A minibinder against a bacterial ABM domain-containing protein

A phenylalanine, set directly beside an aspartate on a helix, marked the site in this bacterial ABM domain-containing protein. Around this greasy and charged pair lay acidic and amide side chains, a proline-bearing loop and stretches of strand. The binder was a minibinder of 79 residues. All structures and outcomes described here were predicted by models, and none was tested in the laboratory.

Target sequence: MAILMIHDVSDGRLAEYDRVIKALEAAGQGNPPGRLSHVAARKGDGYLVVDVWESQEAFDRFGQTLVPLLEQAGGRVPTPQIHPVHNVIKGA

Starting binder sequence: GEESEEESKEVAALRKKYVKEAAKLIAKYSKKGPDKEALKQLKKLLKSLATTKDPSKSLLRYKFRTFESYAKEAFAALQ

The binder met the site with its second and third helices. Each trial made one or more swaps in the best design so far, called the template, and was judged against it. Swaps always refer to binder residues.

The first trial, Y62W, was predicted to leave binding unchanged. On the third helix, the tyrosine had hydrogen-bonded to target H7 and lain against target F59, V67, V77 and P80. Tryptophan gave up H7 and P80 but reached target D60 and G63, so broader packing may have offset the lost bond. The template kept its tyrosine.

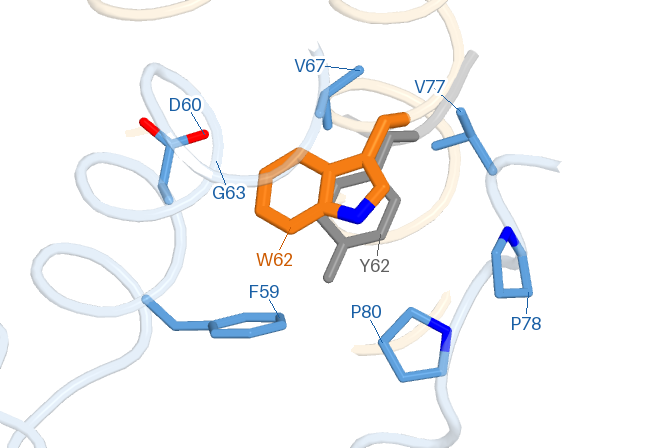
Binder swap Y62W, with the old side chain in gray, the new one in orange, and target residues including F59, D60, V67 and V77 in blue. Only one of the repeated predictions is pictured each time, with dashes for its possible hydrogen bonds; the discussion ignores those that don't recur across predictions.

Under the L59F variant, interaction with the target was expected to be disfavoured. The third-helix leucine had rested on target Q64 and V67, and the ring added target G63. However, binder T66 left target F59 and binder S69 lost its bond to the backbone of target I82. The extra bulk perhaps unsettled the helix, and leucine stayed.

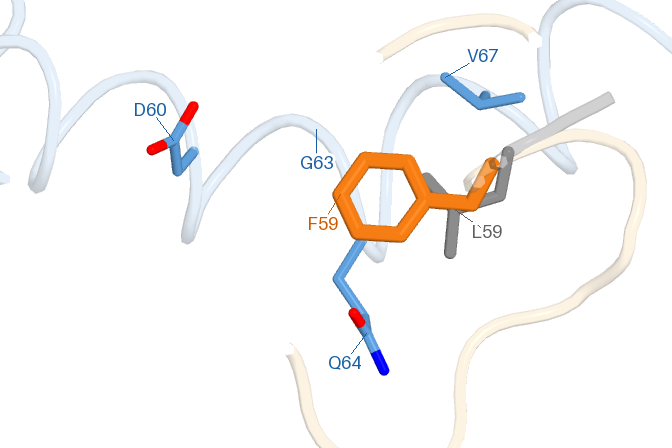
Binder swap L59F beside target G63, Q64 and V67.

The Q41H form performed worse than the template in the model. Glutamine, on the second helix, had only grazed target Q56 and E57, whereas histidine packed against Q56. These contacts did not explain the decline, and the swap was dropped.

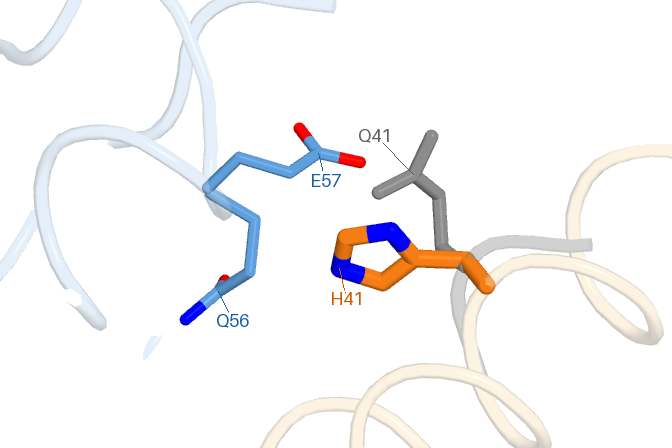
Binder swap Q41H with target Q56 and E57.

The prediction for L45M was that binding would stay much the same. Methionine covered target Q56 from the second helix as leucine had. Binder S48 and K63 both lost their polar links to target D60, surprisingly without a net cost. The template stood.

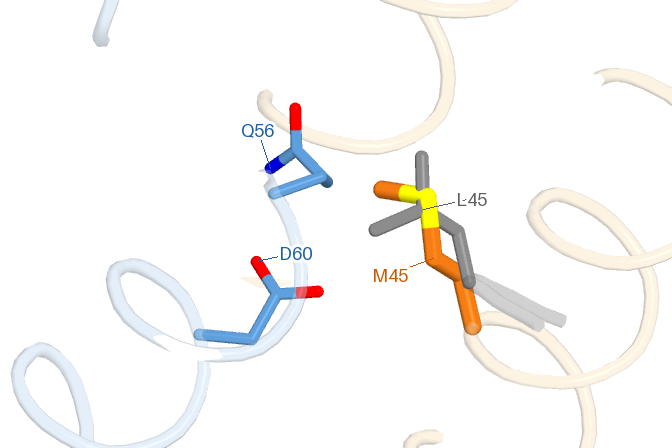
Binder swap L45M with target Q56 and D60.

With R65L and S69T together, the modelled interaction was disfavoured. On the third helix, leucine preserved the arginine's contact with target T79. Threonine, however, lost the serine's packing and backbone hydrogen bond at target I82 and merely brushed T79. A branched side chain may have fitted poorly against the strand, although the trial could not separate the swaps. Neither was kept.

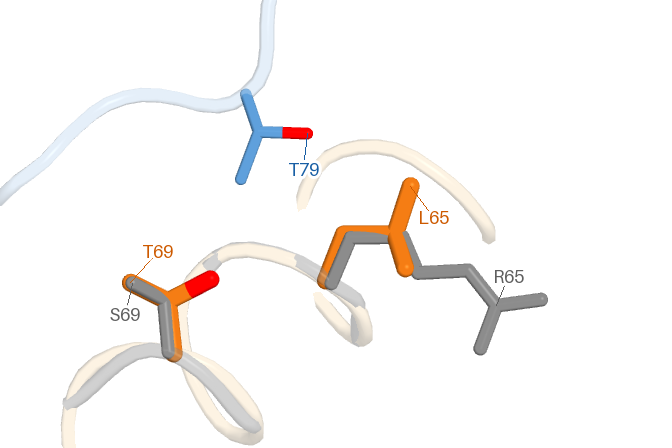
Binder swaps R65L and S69T near target T79, with the old binder laid onto the new pose.

Against the target, the S48N form was computed to perform far worse than the template. The second-helix serine had hydrogen-bonded to target D60; asparagine scarcely reached it, and the salt bridge from binder K63 vanished too. Since L45M had shed the same links harmlessly, their loss was not a sufficient explanation. The larger amide may also have been awkward to accommodate. Serine remained.

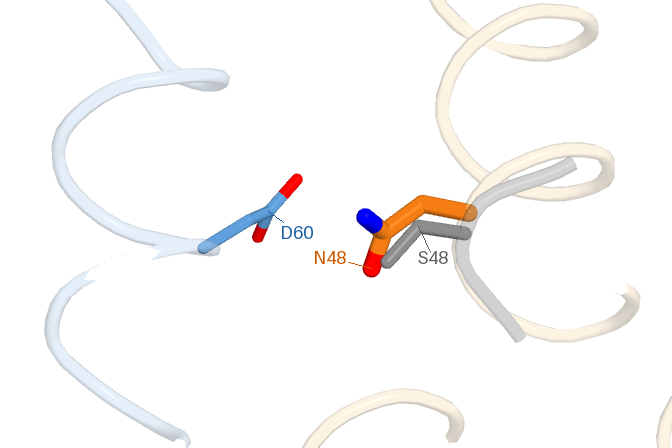
Binder swap S48N next to target D60.

The swap A38F was predicted to strengthen binding. Alanine, on the second helix, had made no lasting contact with the target. Phenylalanine reached target P84, while neighbouring binder E37 settled against target M1. Aromatic rings pack well on proline, and this one probably extended the interface over unused surface. This design became the template.

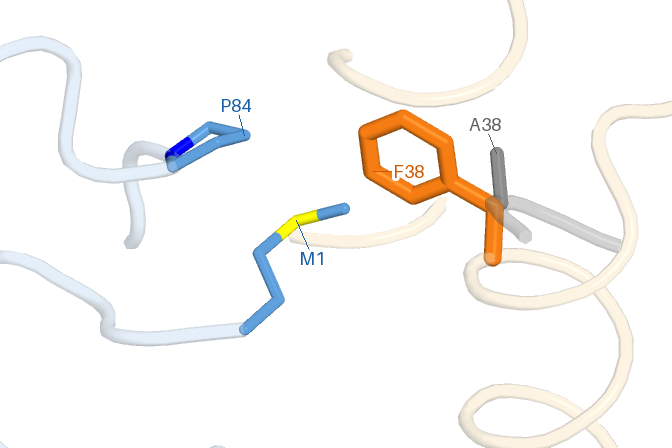
Binder swap A38F with target M1 and P84.

Under L45F, the predicted interaction was unaffected. Leucine in the new template touched target Q56 and D60, and phenylalanine held only Q56. As with methionine, a different hydrophobic side chain seemed to serve about equally well, and leucine was retained.

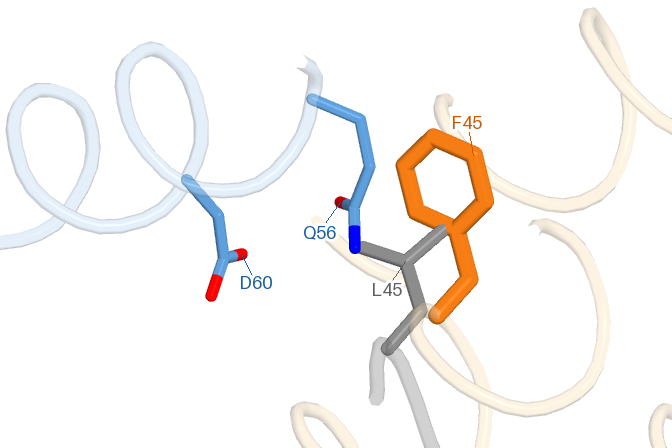
Binder swap L45F with target Q56 and D60.

The S58D form was modelled on a par with the template. Serine, on the third helix, had hydrogen-bonded to target E71. Aspartate put a negative charge close to that glutamate but also packed on target V77. The new contact may have balanced the repulsion, or the bond may have mattered little. The swap was not adopted.

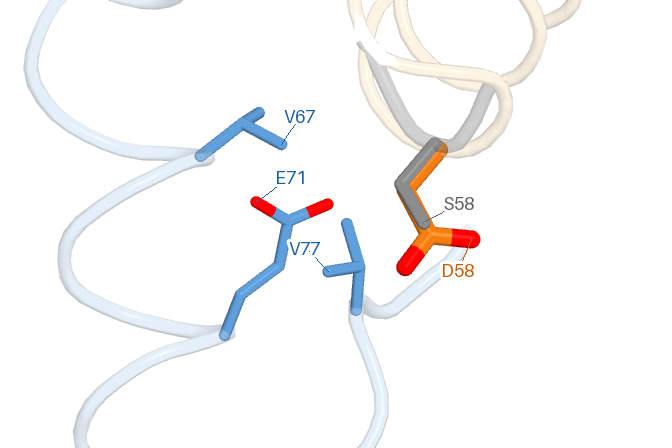
Binder swap S58D with target V67, E71 and V77.

The pair K44R and E73W was expected to leave binding unchanged. Arginine on the second helix maintained the lysine's salt bridge to target E57. On the third, tryptophan still lay against target H83 and P84, trading the glutamate's hydrogen bond with H83 for one to the backbone of target I82. Both largely repeated existing roles, and neither was carried forward.

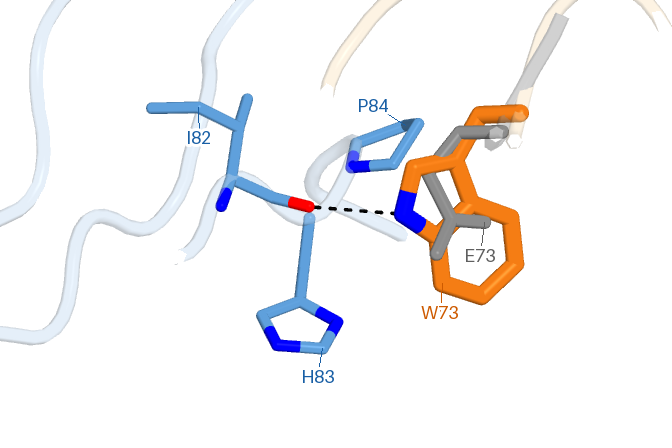
Binder swap E73W with target I82, H83 and P84.

Under Y70T, interaction with the target was likewise computed to be unaffected. The third-helix tyrosine had packed on target I82, while the smaller threonine hydrogen-bonded to target Q56. A polar contact apparently stood in for a nonpolar one, and the template was unchanged.

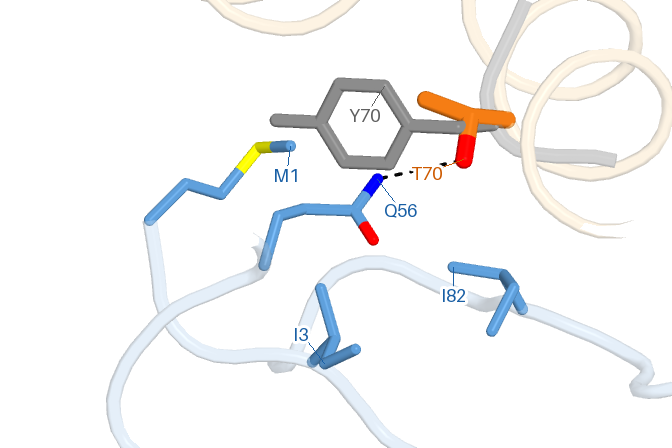
Binder swap Y70T among target M1, I3, Q56 and I82.

The K63R form fared worse than the template in the prediction. Lysine, on the third helix, had formed a salt bridge with target D60. Arginine bonded to that residue's backbone instead, and binder T66 slipped off target F59. The charge was conserved, but the longer side chain seemingly placed it less well. Lysine stayed.

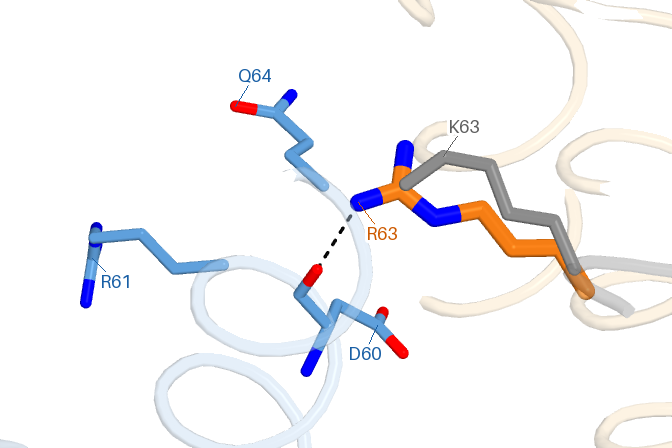
Binder swap K63R with target D60, R61 and Q64.

The model suggested that R65V would leave binding as it was. Valine touched target T79 just as arginine had, so neither length nor charge appeared essential there. This cast suspicion on S69T in the earlier pair, without proving it responsible. Arginine was kept.

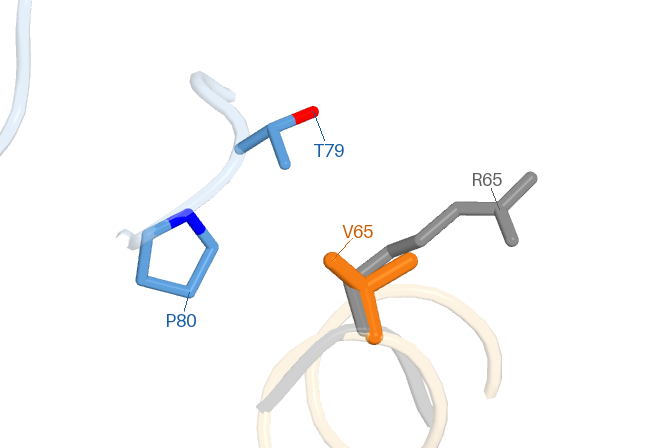
Binder swap R65V with target T79 and P80.

With T66R, the predicted interaction was unaffected. Arginine preserved the third-helix threonine's packing on target F59 and I82 and added a salt bridge to target D60, while binder Y70 lost hold of I82. Binder K63 already paired with that aspartate, so another positive charge may have offered little. The template stood.

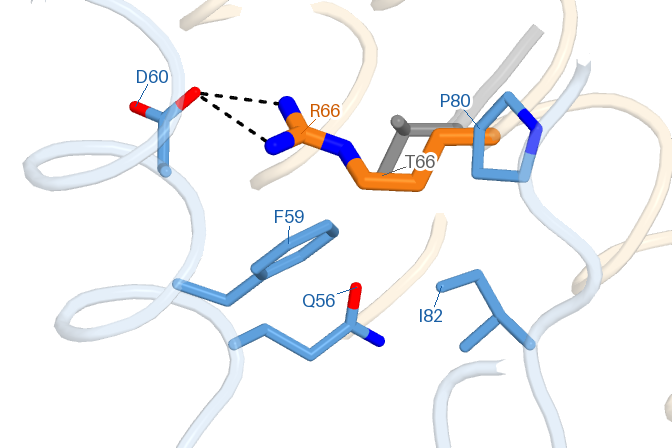
Binder swap T66R with target F59, D60 and I82.

The L59F form, now made on the template carrying A38F, was predicted to perform worse than that template. Once more the ring added target G63 to the leucine's contacts with Q64 and V67, and binder T66 lost target F59. The repetition supported the idea that bulk here disturbed packing farther along the helix. Leucine remained.

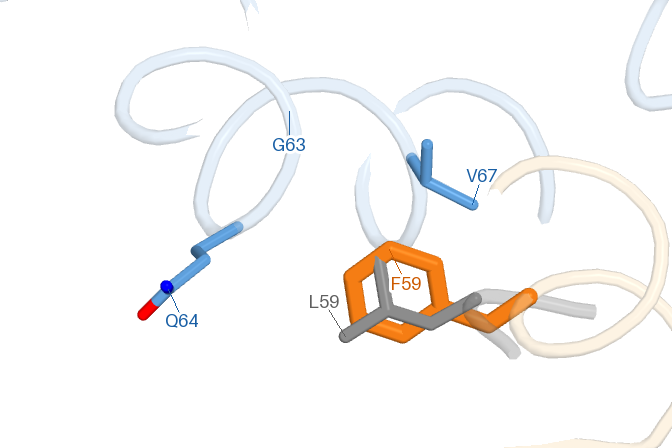
Binder swap L59F against target G63, Q64 and V67.

The swap Y70N was predicted to weaken binding greatly. Asparagine made only glancing contact with target I82, where tyrosine had packed, and binder T66 came away from target F59. Threonine had been tolerated here, so losing the ring could not be the whole reason. Asparagine, which also suits helices poorly, seemingly supplied nothing like the threonine's compensating bond. It was discarded.

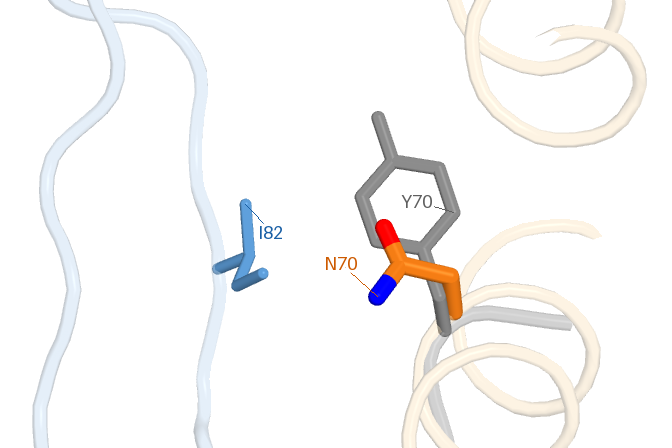
Binder swap Y70N near target I82, with the old binder laid onto the new pose.

Under T52V and T66N together, the modelled interaction was favoured. In the loop between the second and third helices, valine packed against target Q64, which threonine had hardly touched. Asparagine at binder position 66 kept target F59, released I82 and hydrogen-bonded to target Q56, while binder K63 gained a bond to Q64. Closer packing, new polar contacts or both could have contributed. The two swaps entered the template together.

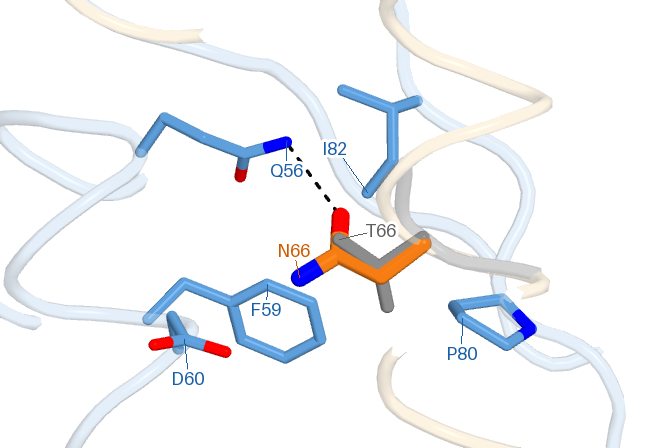
Binder swap T66N with target Q56, F59 and I82.

The form bearing S58A and E73A was computed to perform on a par with the template. The alanines gave up hydrogen bonds to target E71 and H83, respectively, yet still touched target E71 and P84. Those bonds, at opposite ends of the contact along the third helix, probably added little, as is common where water competes. The swaps were not kept.

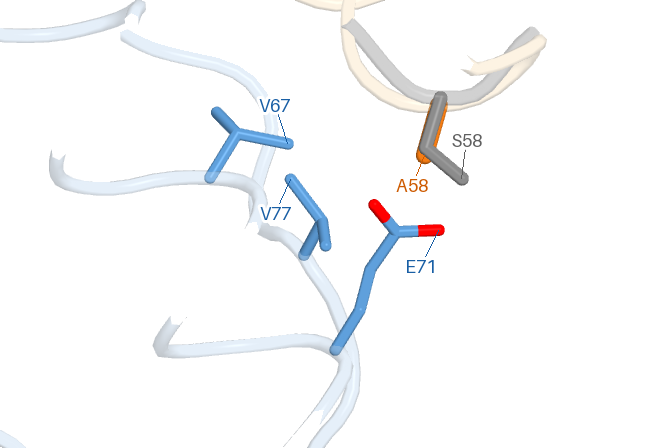
Binder swap S58A with target V67, E71 and V77.

The swap Y62W, made on the template carrying A38F, T52V and T66N, was predicted to strengthen binding. Tryptophan again surrendered target H7 and P80 and spread across target F59, D60, G63, V67 and V77, but this time it also reached T79. Binder K63 gained a bond to the backbone of target D60, although binder N66 lost target Q56 and F59 and binder S69 lost its backbone bond to I82. The intervening swaps may have let the large ring seat better, turning a neutral change into a useful one. It was retained.

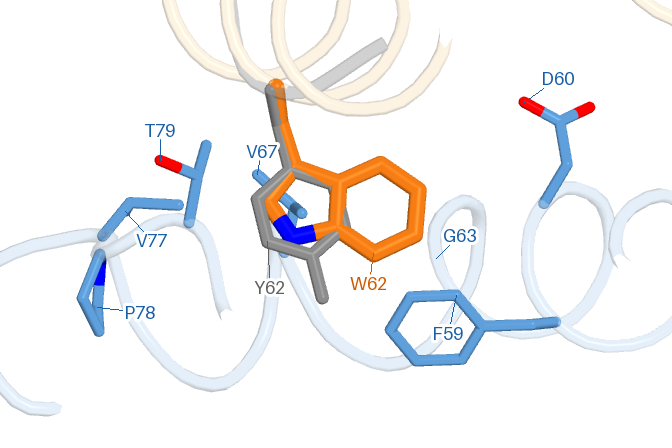
Binder swap Y62W with target F59, D60, V67, V77 and T79.

The best design overall thus combined A38F, T52V, T66N and Y62W. It was predicted to bind far better than the starting design, and its interface was modelled with confidence.

Final binder sequence: GEESEEESKEVAALRKKYVKEAAKLIAKYSKKGPDKEFLKQLKKLLKSLATVKDPSKSLLRWKFRNFESYAKEAFAALQ

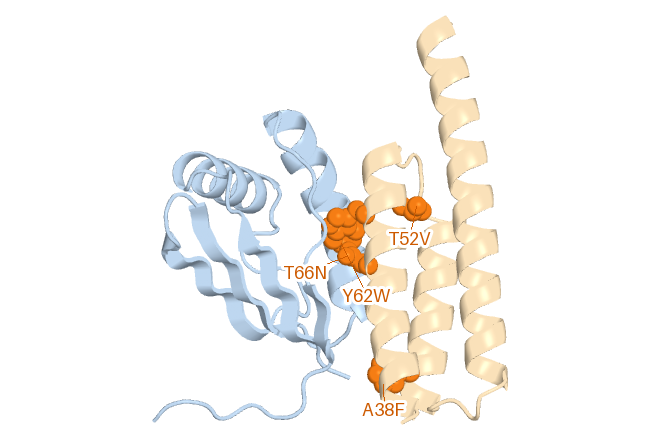
The whole final complex, with the target in pale blue, the binder in pale orange and the side chains that differ from the start as orange spheres.

The predictions favoured a binder that covered the target's nonpolar surface with aromatic rings in particular places: at position 38 against target M1 and P84, and at position 62 over target F59, V67 and V77, where tryptophan outdid tyrosine only alongside the other retained swaps. Around target D60 and Q64 they favoured a close fit, with serine at binder position 48, leucine at 59 and lysine at 63. Valine at 52 and asparagine at 66 were supported only as a pair. Binder position 70 accepted tyrosine for packing or threonine for hydrogen bonding, position 45 accepted several hydrophobic residues, and position 44 met target E57 with either positive side chain tried. Positions 58, 65 and 73 were comparatively permissive. The predictions argued against histidine at 41, asparagine at 48 or 70, phenylalanine at 59, arginine at 63, and leucine at 65 combined with threonine at 69.